The target was SdhE from Alphaproteobacteria, a small assembly factor that helps attach FAD to succinate dehydrogenase. The site was a mostly helical surface mixing charged and hydrophobic side chains, and the binder was a 125-residue nanobody.

Target sequence: MTEPKSLDFRKRRAAFRAWHRGTREADLMIGGFANAYLPEWDAAALDWFEALLEEQDVDVMAWAIGTQVVPARFESPWMEKLQRLDTISRTMR

Starting nanobody: QVQLQESGGGLVQAGGSLRLSCAASGRTISDLAMGWFRQAPGKEREFVATISASRGYIYYTDSVKGRFTISRDNAKNTVYLQMNSLKPDDTAVYYCAASDFGDAPIVGDYLVDYWGQGTQVTVSS

This is the structural model for those sequences.
Amino acid sequence: MTEPKSLDFRKRRAAFRAWHRGTREADLMIGGFANAYLPEWDAAALDWFEALLEEQDVDVMAWAIGTQVVPARFESPWMEKLQRLDTISRTMR
Amino acid sequence: QVQLQESGGGLVQAGGSLRLSCAASGRTISDLAMGWFRQAPGKEREFVATISASRGYIYYTDSVKGRFTISRDNAKNTVYLQMNSLKPDDTAVYYCAASDFGDAPIVGDYLVDYWGQGTQVTVSS
């Protein structure tokens, strides 16, 4: 019998993964994105984000910056928010 | 085990200032992410401000930006929330929060490992 994981448990794990990418630049971009939006997200947004966290950071960052085309499977309103990282940068001190 | 004790709450007129303190015991806060949450009557507890451990990343909820300042004093094992330009909407019980997950700022309760007992802040119009 498998217990479903709570949304809060999934968010905690996603936050951990977002902040442990291994470089300062990736941590700030992906971790900062998680800080801005993860608290508000429902299961659908979280499904999308968990899948994004499985991808290589160089690809995720290239999609966010626009130097590489976003794959169809990651096109979403949430990807558009990631591509507007200036908002995330401004909340950091 | 970490124990958190808030102080500095009270009654203040709108436009006034308060400084909340959160004294930690049991462990040093140098490795902990620290934060403040608040709960107004009839509402869910909400994130206010946070400071991560190693890199000192700071985040605020939008409604307090420019008015509130979080800081830490590792030598005193204490975190502060300086609250300026207080509004009646800031009335709430304020809770100190800490997380063993020190690298990530505590922007949601899903990251909190230790809670304080809370201190009441009341802002009169």
């Amino acid at each position: 019998m498998t217990e479903p994981k709570s949304l809060d448990f999934r968010k905690r794990r996603a936050a951990f993964r977002a902040w442990h990418r291994g470089t300062r630049e990736a941590d700030l971009m992906i971790g900062g994105f998680a800080n801005a939006y993860l608290p508000e997200w429902d299961a659908a947004a979280l499904d999308w984000f968990e899948a994004l966290l499985e991808e290589q950071d160089v690809d995720v960052m290239a999609w966010a910056i626009g130097t590489q085309v976003v794959p169809a499977r990651f096109e979403s309103p949430w990807m558009e928010k990631l591509q507007r990282l200036d908002t995330i940068s401004r909340t950091m001190r | 085990q970490v124990q958190l004790q808030e102080s500095g709450g009270g009654l203040v007129q709108a436009g006034g200032s308060l400084r909340l303190s959160c004294a930690a015991s049991g462990r040093t806060i140098s490795d902990l992410a620290m934060g403040w949450f608040r709960q107004a009557p009839g509402k869910e507890r909400e994130f206010v401000a946070t400071i991560s451990a190693s890199r000192g990343y700071i985040y605020y909820t939008d409604s307090v930006k420019g008015r509130f300042t979080i800081s830490r004093d590792n030598a005193k094992n204490t975190v502060y929330l300086q609250m300026n330009s207080l509004k009646p909407d800031d009335t709430a019980v304020y809770y100190c929060a800490a997380s063993d997950f020190g690298d990530a700022p505590i922007v949601g309760d899903y990251l909190v490992d230790y809670w304080g007992q809370g201190t009441q802040v009341t802002v009169s119009s």

Numbering runs sequentially along each chain, not by an antibody scheme. All structures and binding effects here were predicted, and experiments might tell a different story.

At the start, the nanobody's CDR3 lay across target residues Asp8, Lys11, Arg12, Ala15, Phe16, Trp19, His20, Asn35 and Pro39. Its CDR2 also met Trp19 and Asn35, and reached toward Arg24 and Leu28. Each variant was built on the best design so far, the current lead, and compared with it.

The first replacement was Ser54 to Arg in CDR2, where the serine had no steady contact with the target. Predicted affinity rose, and the variant became the current lead. The arginine made no steady contact either, so the contacts do not explain the gain.

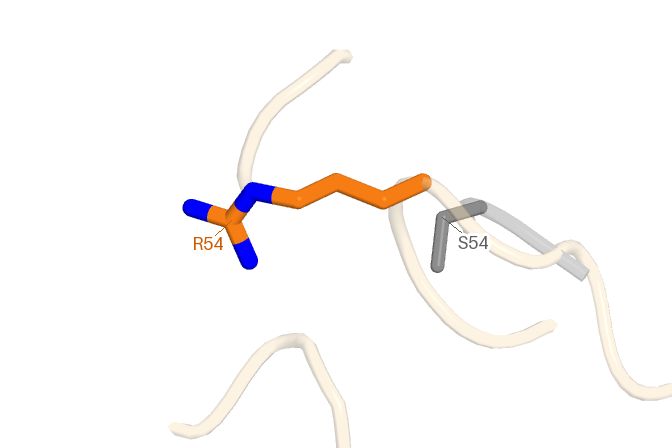
Ser54 to Arg, with the old side chain in gray and the new one in orange; target residues, blue in these close-ups, are too distant to be drawn here. These views use one predicted model apiece and draw its polar contacts as dashes; the description keeps to bonds found in a majority of the models.

Leu111 to Ile changed a CDR3 residue that packed against the target's Arg12 and Ala15 and made a backbone hydrogen bond to Arg12. Predicted affinity fell. Isoleucine kept the hydrogen bond but lost the packing. It branches closer to the backbone than leucine, which probably left its bulk in the wrong place.

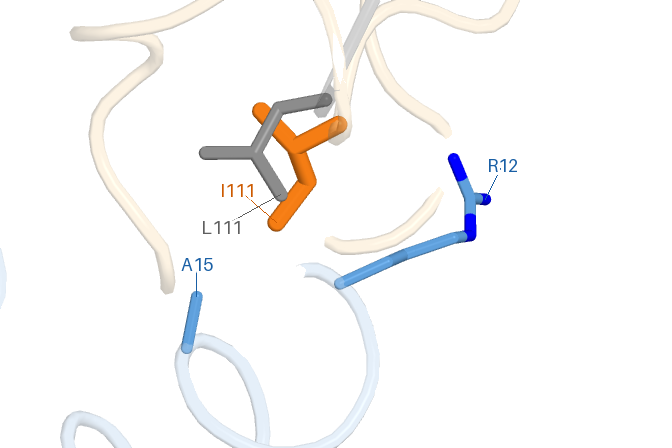
Leu111 to Ile, beside target Arg12 and Ala15.

Ser99 to Val, also in CDR3, replaced a side chain that only grazed the target's Arg12. This lowered predicted affinity. Valine still just brushed Arg12, but the nanobody shifted on the target. Its Phe101 picked up Ala15, while the hydrogen bonds from its Asp103 to His20 and from its Tyr110 backbone to Arg12 disappeared. The branched side chain may have disturbed the loop's shape.

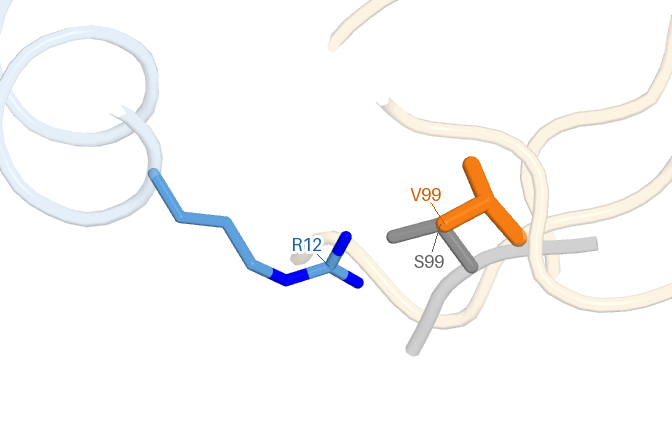
Ser99 to Val, near target Arg12.

The next variant combined Arg55 to Gly in CDR2 with Phe101 to Tyr in CDR3. In the current lead, Arg55 formed a salt bridge with the target's Asp27, and Phe101 rested on Arg12 and Phe16. Predicted affinity fell, and the complex could not be placed with confidence. Glycine cannot form that salt bridge and tyrosine adds a hydroxyl, but their effects could not be separated.

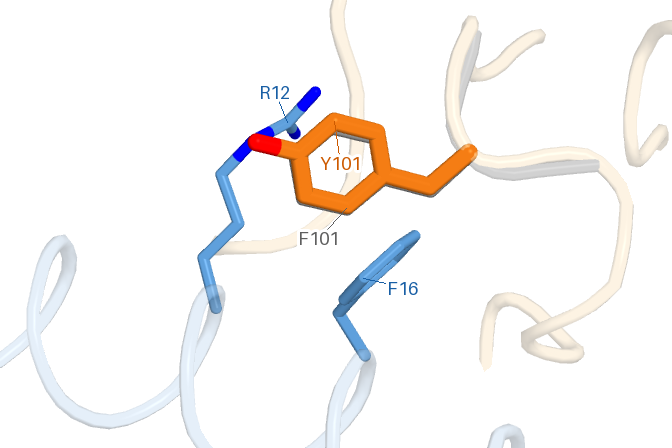
Phe101 to Tyr, with target Arg12 and Phe16.

Arg55 to Lys altered the same partner of the target's Asp27, this time alone. The result was a fall in predicted affinity, even though lysine kept the salt bridge. Positive charge was apparently not the whole story, and arginine's longer reach and flat, hydrogen-bonding tip may have suited the spot better.

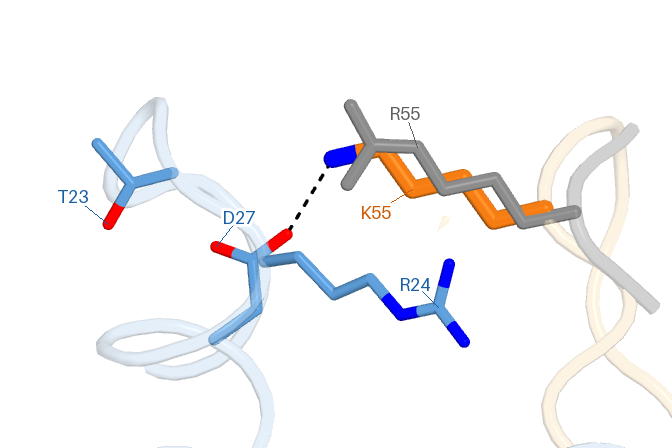
Arg55 to Lys, with target Thr23, Arg24 and Asp27.

Tyr110 to Trp involved a CDR3 residue that packed against the target's Asp8, Lys11, Arg12 and Pro39, with a backbone hydrogen bond to Arg12. Predicted affinity fell sharply, and no reliable binding position emerged. The larger double ring plausibly did not fit the space that tyrosine occupied.

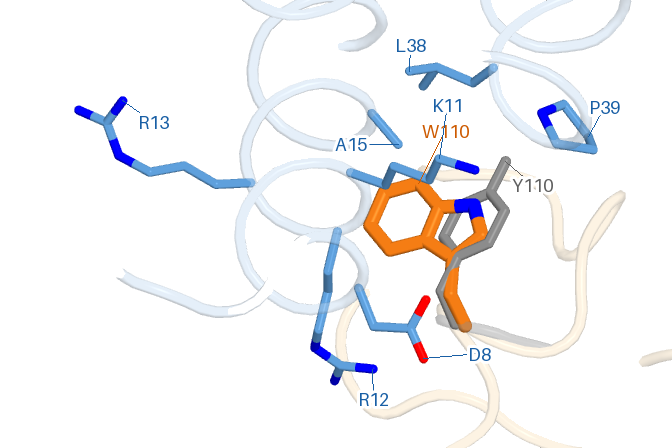
Tyr110 to Trp, laid onto the earlier design's pose, with target residues including Asp8, Lys11, Arg12 and Pro39.

Tyr110 to Asp put a short acidic side chain among those same target residues. Again predicted affinity dropped steeply, and the binding position was uncertain. Aspartate might seem a match for Lys11 and Arg12, but it offers little packing surface and would bring a like charge near Asp8. Together with the tryptophan result, this suggested a need for a ring of about tyrosine's size.

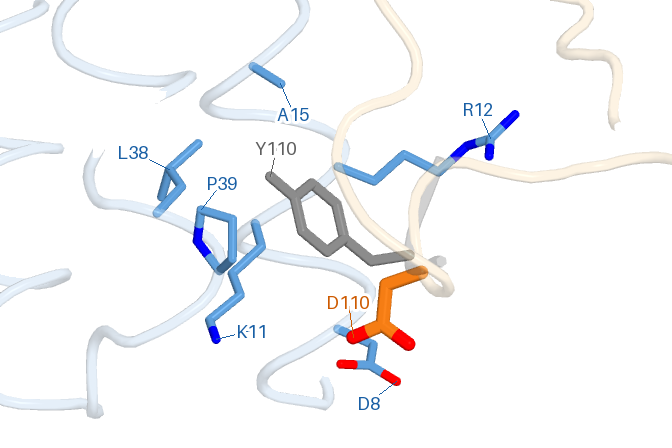
Tyr110 to Asp, laid onto the earlier design's pose, with target residues including Asp8, Lys11, Arg12 and Pro39.

Ile58 to Glu in CDR2 came paired with Pro105 to Glu in CDR3. The isoleucine had no steady target contact in the current lead, whereas the proline lay against Trp19. A large fall in predicted affinity followed, with no dependable model of the complex. A flexible, charged side chain is a poor substitute for proline against an aromatic ring, though either replacement could have contributed.

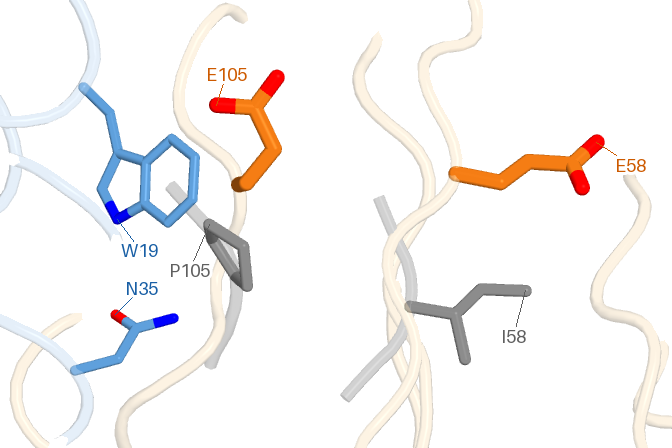
Pro105 to Glu and Ile58 to Glu, with target Trp19 and Asn35.

Another variant joined Tyr110 to Trp with Asp113 to Gly. Both old CDR3 residues engaged the target's Arg12, the tyrosine by packing and a backbone hydrogen bond, the aspartate by a salt bridge. Predicted affinity fell heavily, and the docking was again unresolved. Since Trp110 alone had already caused a large fall, this said little about Asp113.

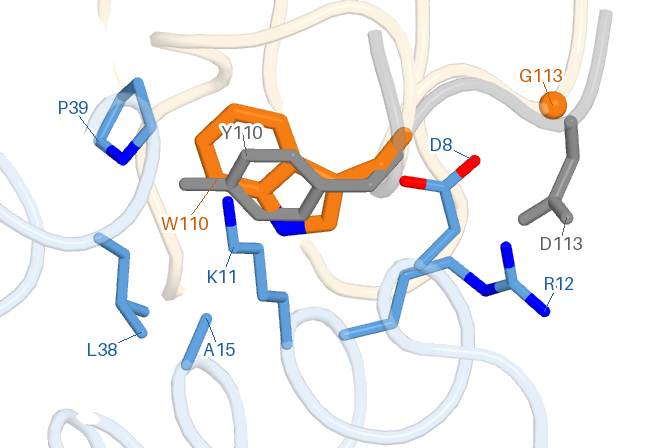
Tyr110 to Trp and Asp113 to Gly, with target residues including Asp8, Lys11, Arg12 and Pro39.

Val107 to Ile added a single carbon to a CDR3 side chain that packed on the target's Asn35. Predicted affinity plunged, and the nanobody had no well-defined placement. The fit may have been too snug for extra bulk, although there was no trustworthy structure to confirm that.

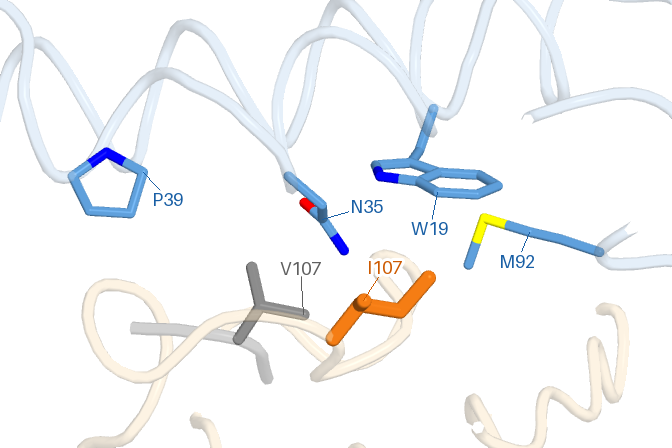
Val107 to Ile, with target Trp19, Asn35, Pro39 and Met92.

Phe101 to Val shrank the CDR3 side chain that lay on the target's Arg12 and Phe16. Predicted affinity rose, and this variant took over as the current lead. Valine kept the Phe16 contact and no longer touched Arg12. A compact hydrophobic group seemed sufficient, and it may have left Arg12 more room for its other partners.

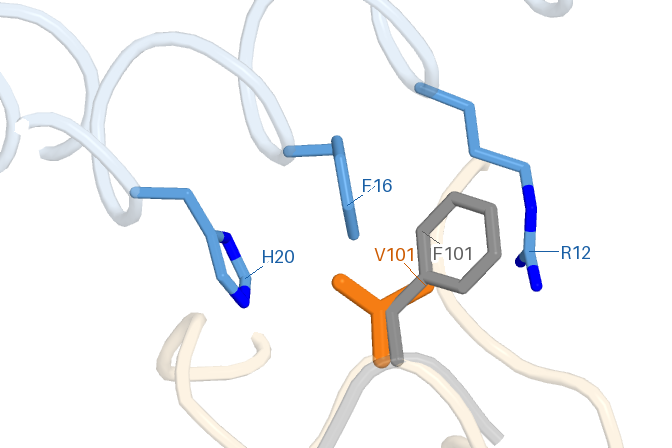
Phe101 to Val, with target Arg12, Phe16 and His20.

Val101 to Leu then lengthened the side chain that now touched only the target's Phe16. Down went predicted affinity. Leucine reached Arg12 as well as Phe16, much as phenylalanine had, which fitted the idea that crowding Arg12 from here was unhelpful. The nanobody's Arg55 also moved away from the like-charged Arg24 of the target, but any relief did not offset the loss.

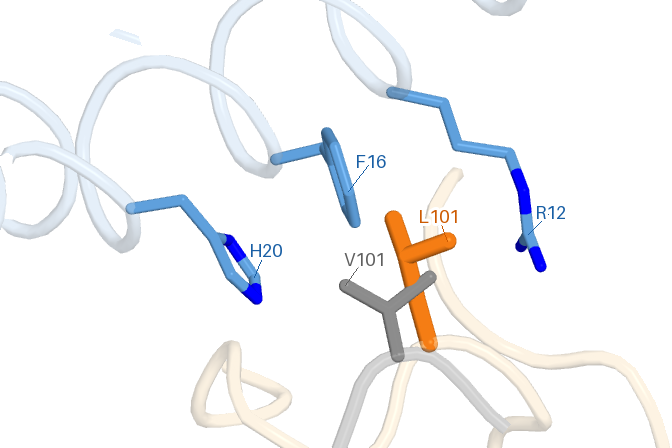
Val101 to Leu, with target Arg12, Phe16 and His20.

In CDR2, Tyr59 to Val removed a ring that packed against the target's Trp19 and Asn35. Predicted affinity fell a long way. Valine made no steady contact, and the nanobody's Tyr110 lost its packing on Asp8. The short side chain probably could not span the gap, and the ring may also have helped seat the rest of the interface.

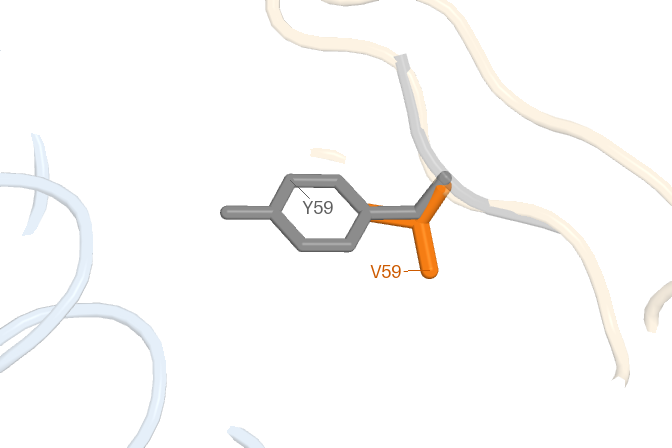
Tyr59 to Val, with the old binder laid onto the new pose and no target residue near enough to draw.

Ala104 to Val and Gly108 to Ser were made together in CDR3. The alanine touched the target's Trp19, and the glycine had no steady contact. Predicted affinity held about level, so the current lead stayed. Val104 packed on both Ala15 and Trp19, and Ser108 reached Pro39. The nanobody's Arg55, which lacked its Asp27 salt bridge in the current lead, regained it and moved clear of Arg24. These added contacts brought no net gain.

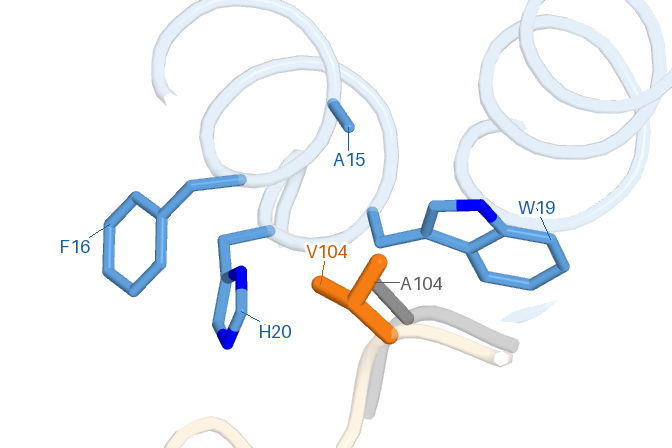
Ala104 to Val, with target Ala15, Phe16, Trp19 and His20.

Ala104 to Val was then made alone, again replacing the methyl group against the target's Trp19. This time predicted affinity rose, giving a new current lead. Valine bridged Ala15 and Trp19, likely filling a small hydrophobic gap, and the salt bridge from Arg55 to the target's Asp27 returned. The comparison implied that Ser108 had cancelled the benefit, perhaps because its hydroxyl suited the nonpolar Pro39 poorly.

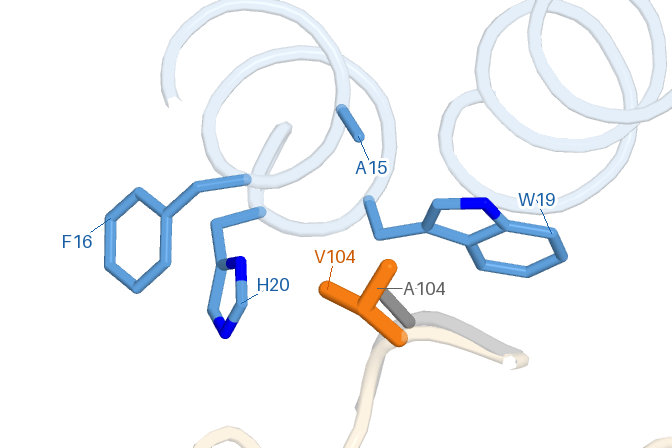
Ala104 to Val as a single replacement, with target Ala15, Phe16, Trp19 and His20.

Tyr57 to Trp in CDR2 was combined with Asp113 to Trp in CDR3. The tyrosine packed on the target's Trp19 and Leu28 and hydrogen-bonded to Arg24, while the aspartate paired with Arg12. Predicted affinity fell sharply. Trp57 packed on Trp19, Arg24 and Leu28 but made no hydrogen bond. Trp113 had no steady contact, and Leu111 lost its backbone hydrogen bond to Arg12. The weakened hold on Arg12 was a plausible cause, though neither replacement was tested alone.

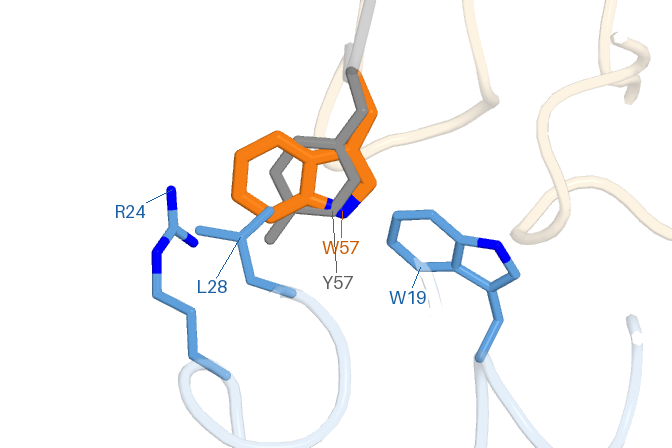
Tyr57 to Trp, with target Trp19, Arg24 and Leu28.

Pro105 to Gly took away the CDR3 ring that sat against the target's Trp19 and Asn35. The fall in predicted affinity was large. Glycine lost Trp19 and only skimmed Asn35, and a restored hydrogen bond from the nanobody's Asp103 to His20 did not compensate. Proline probably supplied both packing surface and loop rigidity, which would fit the earlier result with glutamate too.

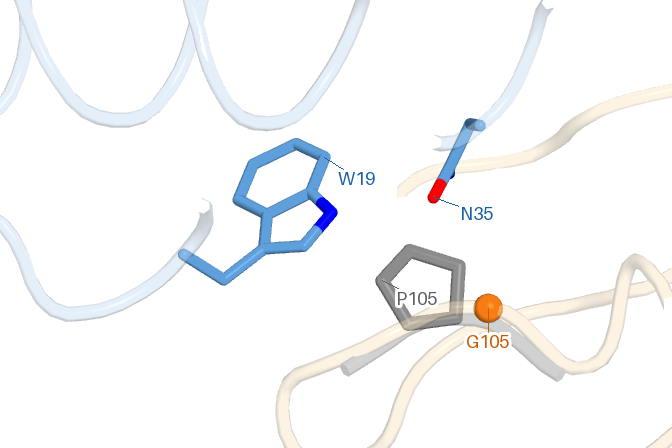
Pro105 to Gly, with target Trp19 and Asn35.

Leu111 to Arg and Asp113 to Asn changed two CDR3 partners of the target's Arg12. The leucine provided packing and a backbone hydrogen bond, and the aspartate a salt bridge. Predicted affinity dropped steeply. Arg111 still packed on Arg12 but lost the hydrogen bond, and Asn113 made no steady contact. Adding a positive charge while removing a negative one beside an arginine was likely unfavorable, though the share of each was unknown.

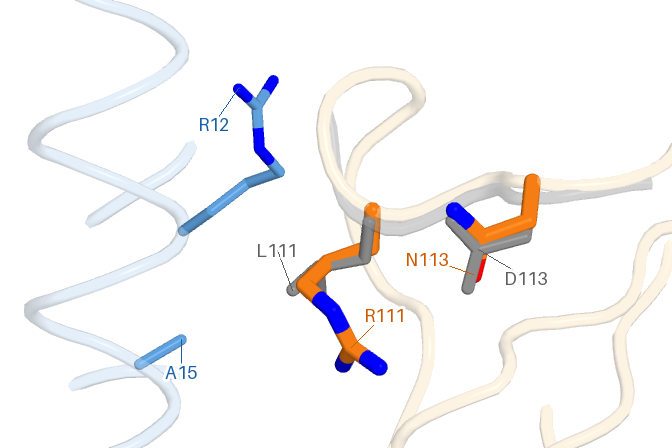
Leu111 to Arg and Asp113 to Asn, with target Arg12 and Ala15.

Asp31 to Thr in CDR1 was paired with Gly108 to Ala in CDR3, and neither old residue had a steady target contact. Predicted affinity rose, making this the current lead. Thr31 stayed out of contact, Ala108 packed on the target's Pro39, and Tyr57 lost its hydrogen bond to Arg24. A methyl group may have suited Pro39 better than serine's polar side chain, but the gain could not be assigned to either replacement alone.

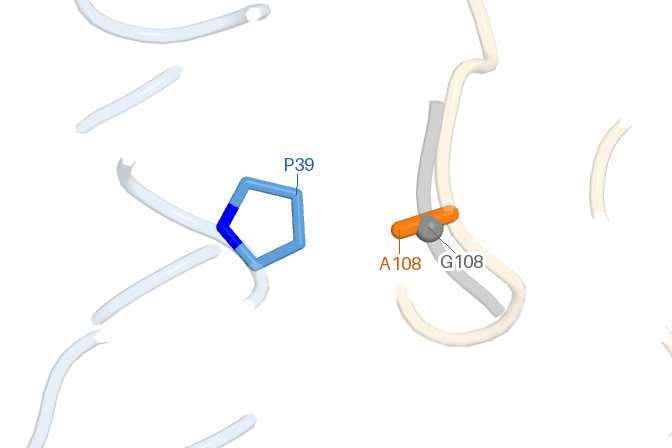
Gly108 to Ala, beside target Pro39.

That variant was the best overall, carrying Asp31 to Thr, Ser54 to Arg, Phe101 to Val, Ala104 to Val and Gly108 to Ala. Its predicted affinity was far above that of the starting nanobody, and its interface was modelled with confidence.

Final nanobody: QVQLQESGGGLVQAGGSLRLSCAASGRTISTLAMGWFRQAPGKEREFVATISARRGYIYYTDSVKGRFTISRDNAKNTVYLQMNSLKPDDTAVYYCAASDVGDVPIVADYLVDYWGQGTQVTVSS

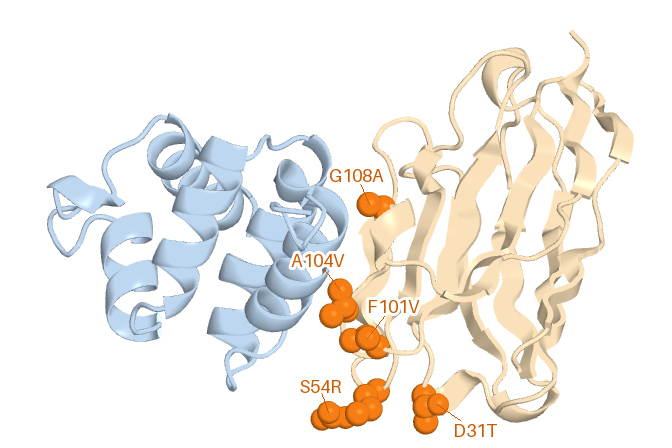
The final complex, with the target in pale blue, the nanobody in pale orange and the side chains that differ from the start as orange spheres.

Taken together, the predictions favored a binder organized around the target's Arg12 and Trp19. At Arg12 they favored tyrosine at binder position 110 and leucine at 111, each packing and making a backbone hydrogen bond. An acidic partner at 113 also looked useful, although it was only ever replaced alongside other residues. Around Trp19 they favored tyrosine at 59, proline at 105 and valine at 104, with Tyr57 retained against Trp19 and Leu28.

Elsewhere, the predictions preferred compact nonpolar side chains on the binder: valine at 101 against the target's Phe16, valine at 107 against Asn35 and, less certainly, alanine at 108 against Pro39. Arginine was preferred to lysine at 55, opposite Asp27, and Arg54 helped without an evident contact. The changes to avoid were extra bulk at 101, 107 or 110, early branching at 99 or 111, loss of the rings at 59, 105 or 110, and probably a more positive surface facing Arg12.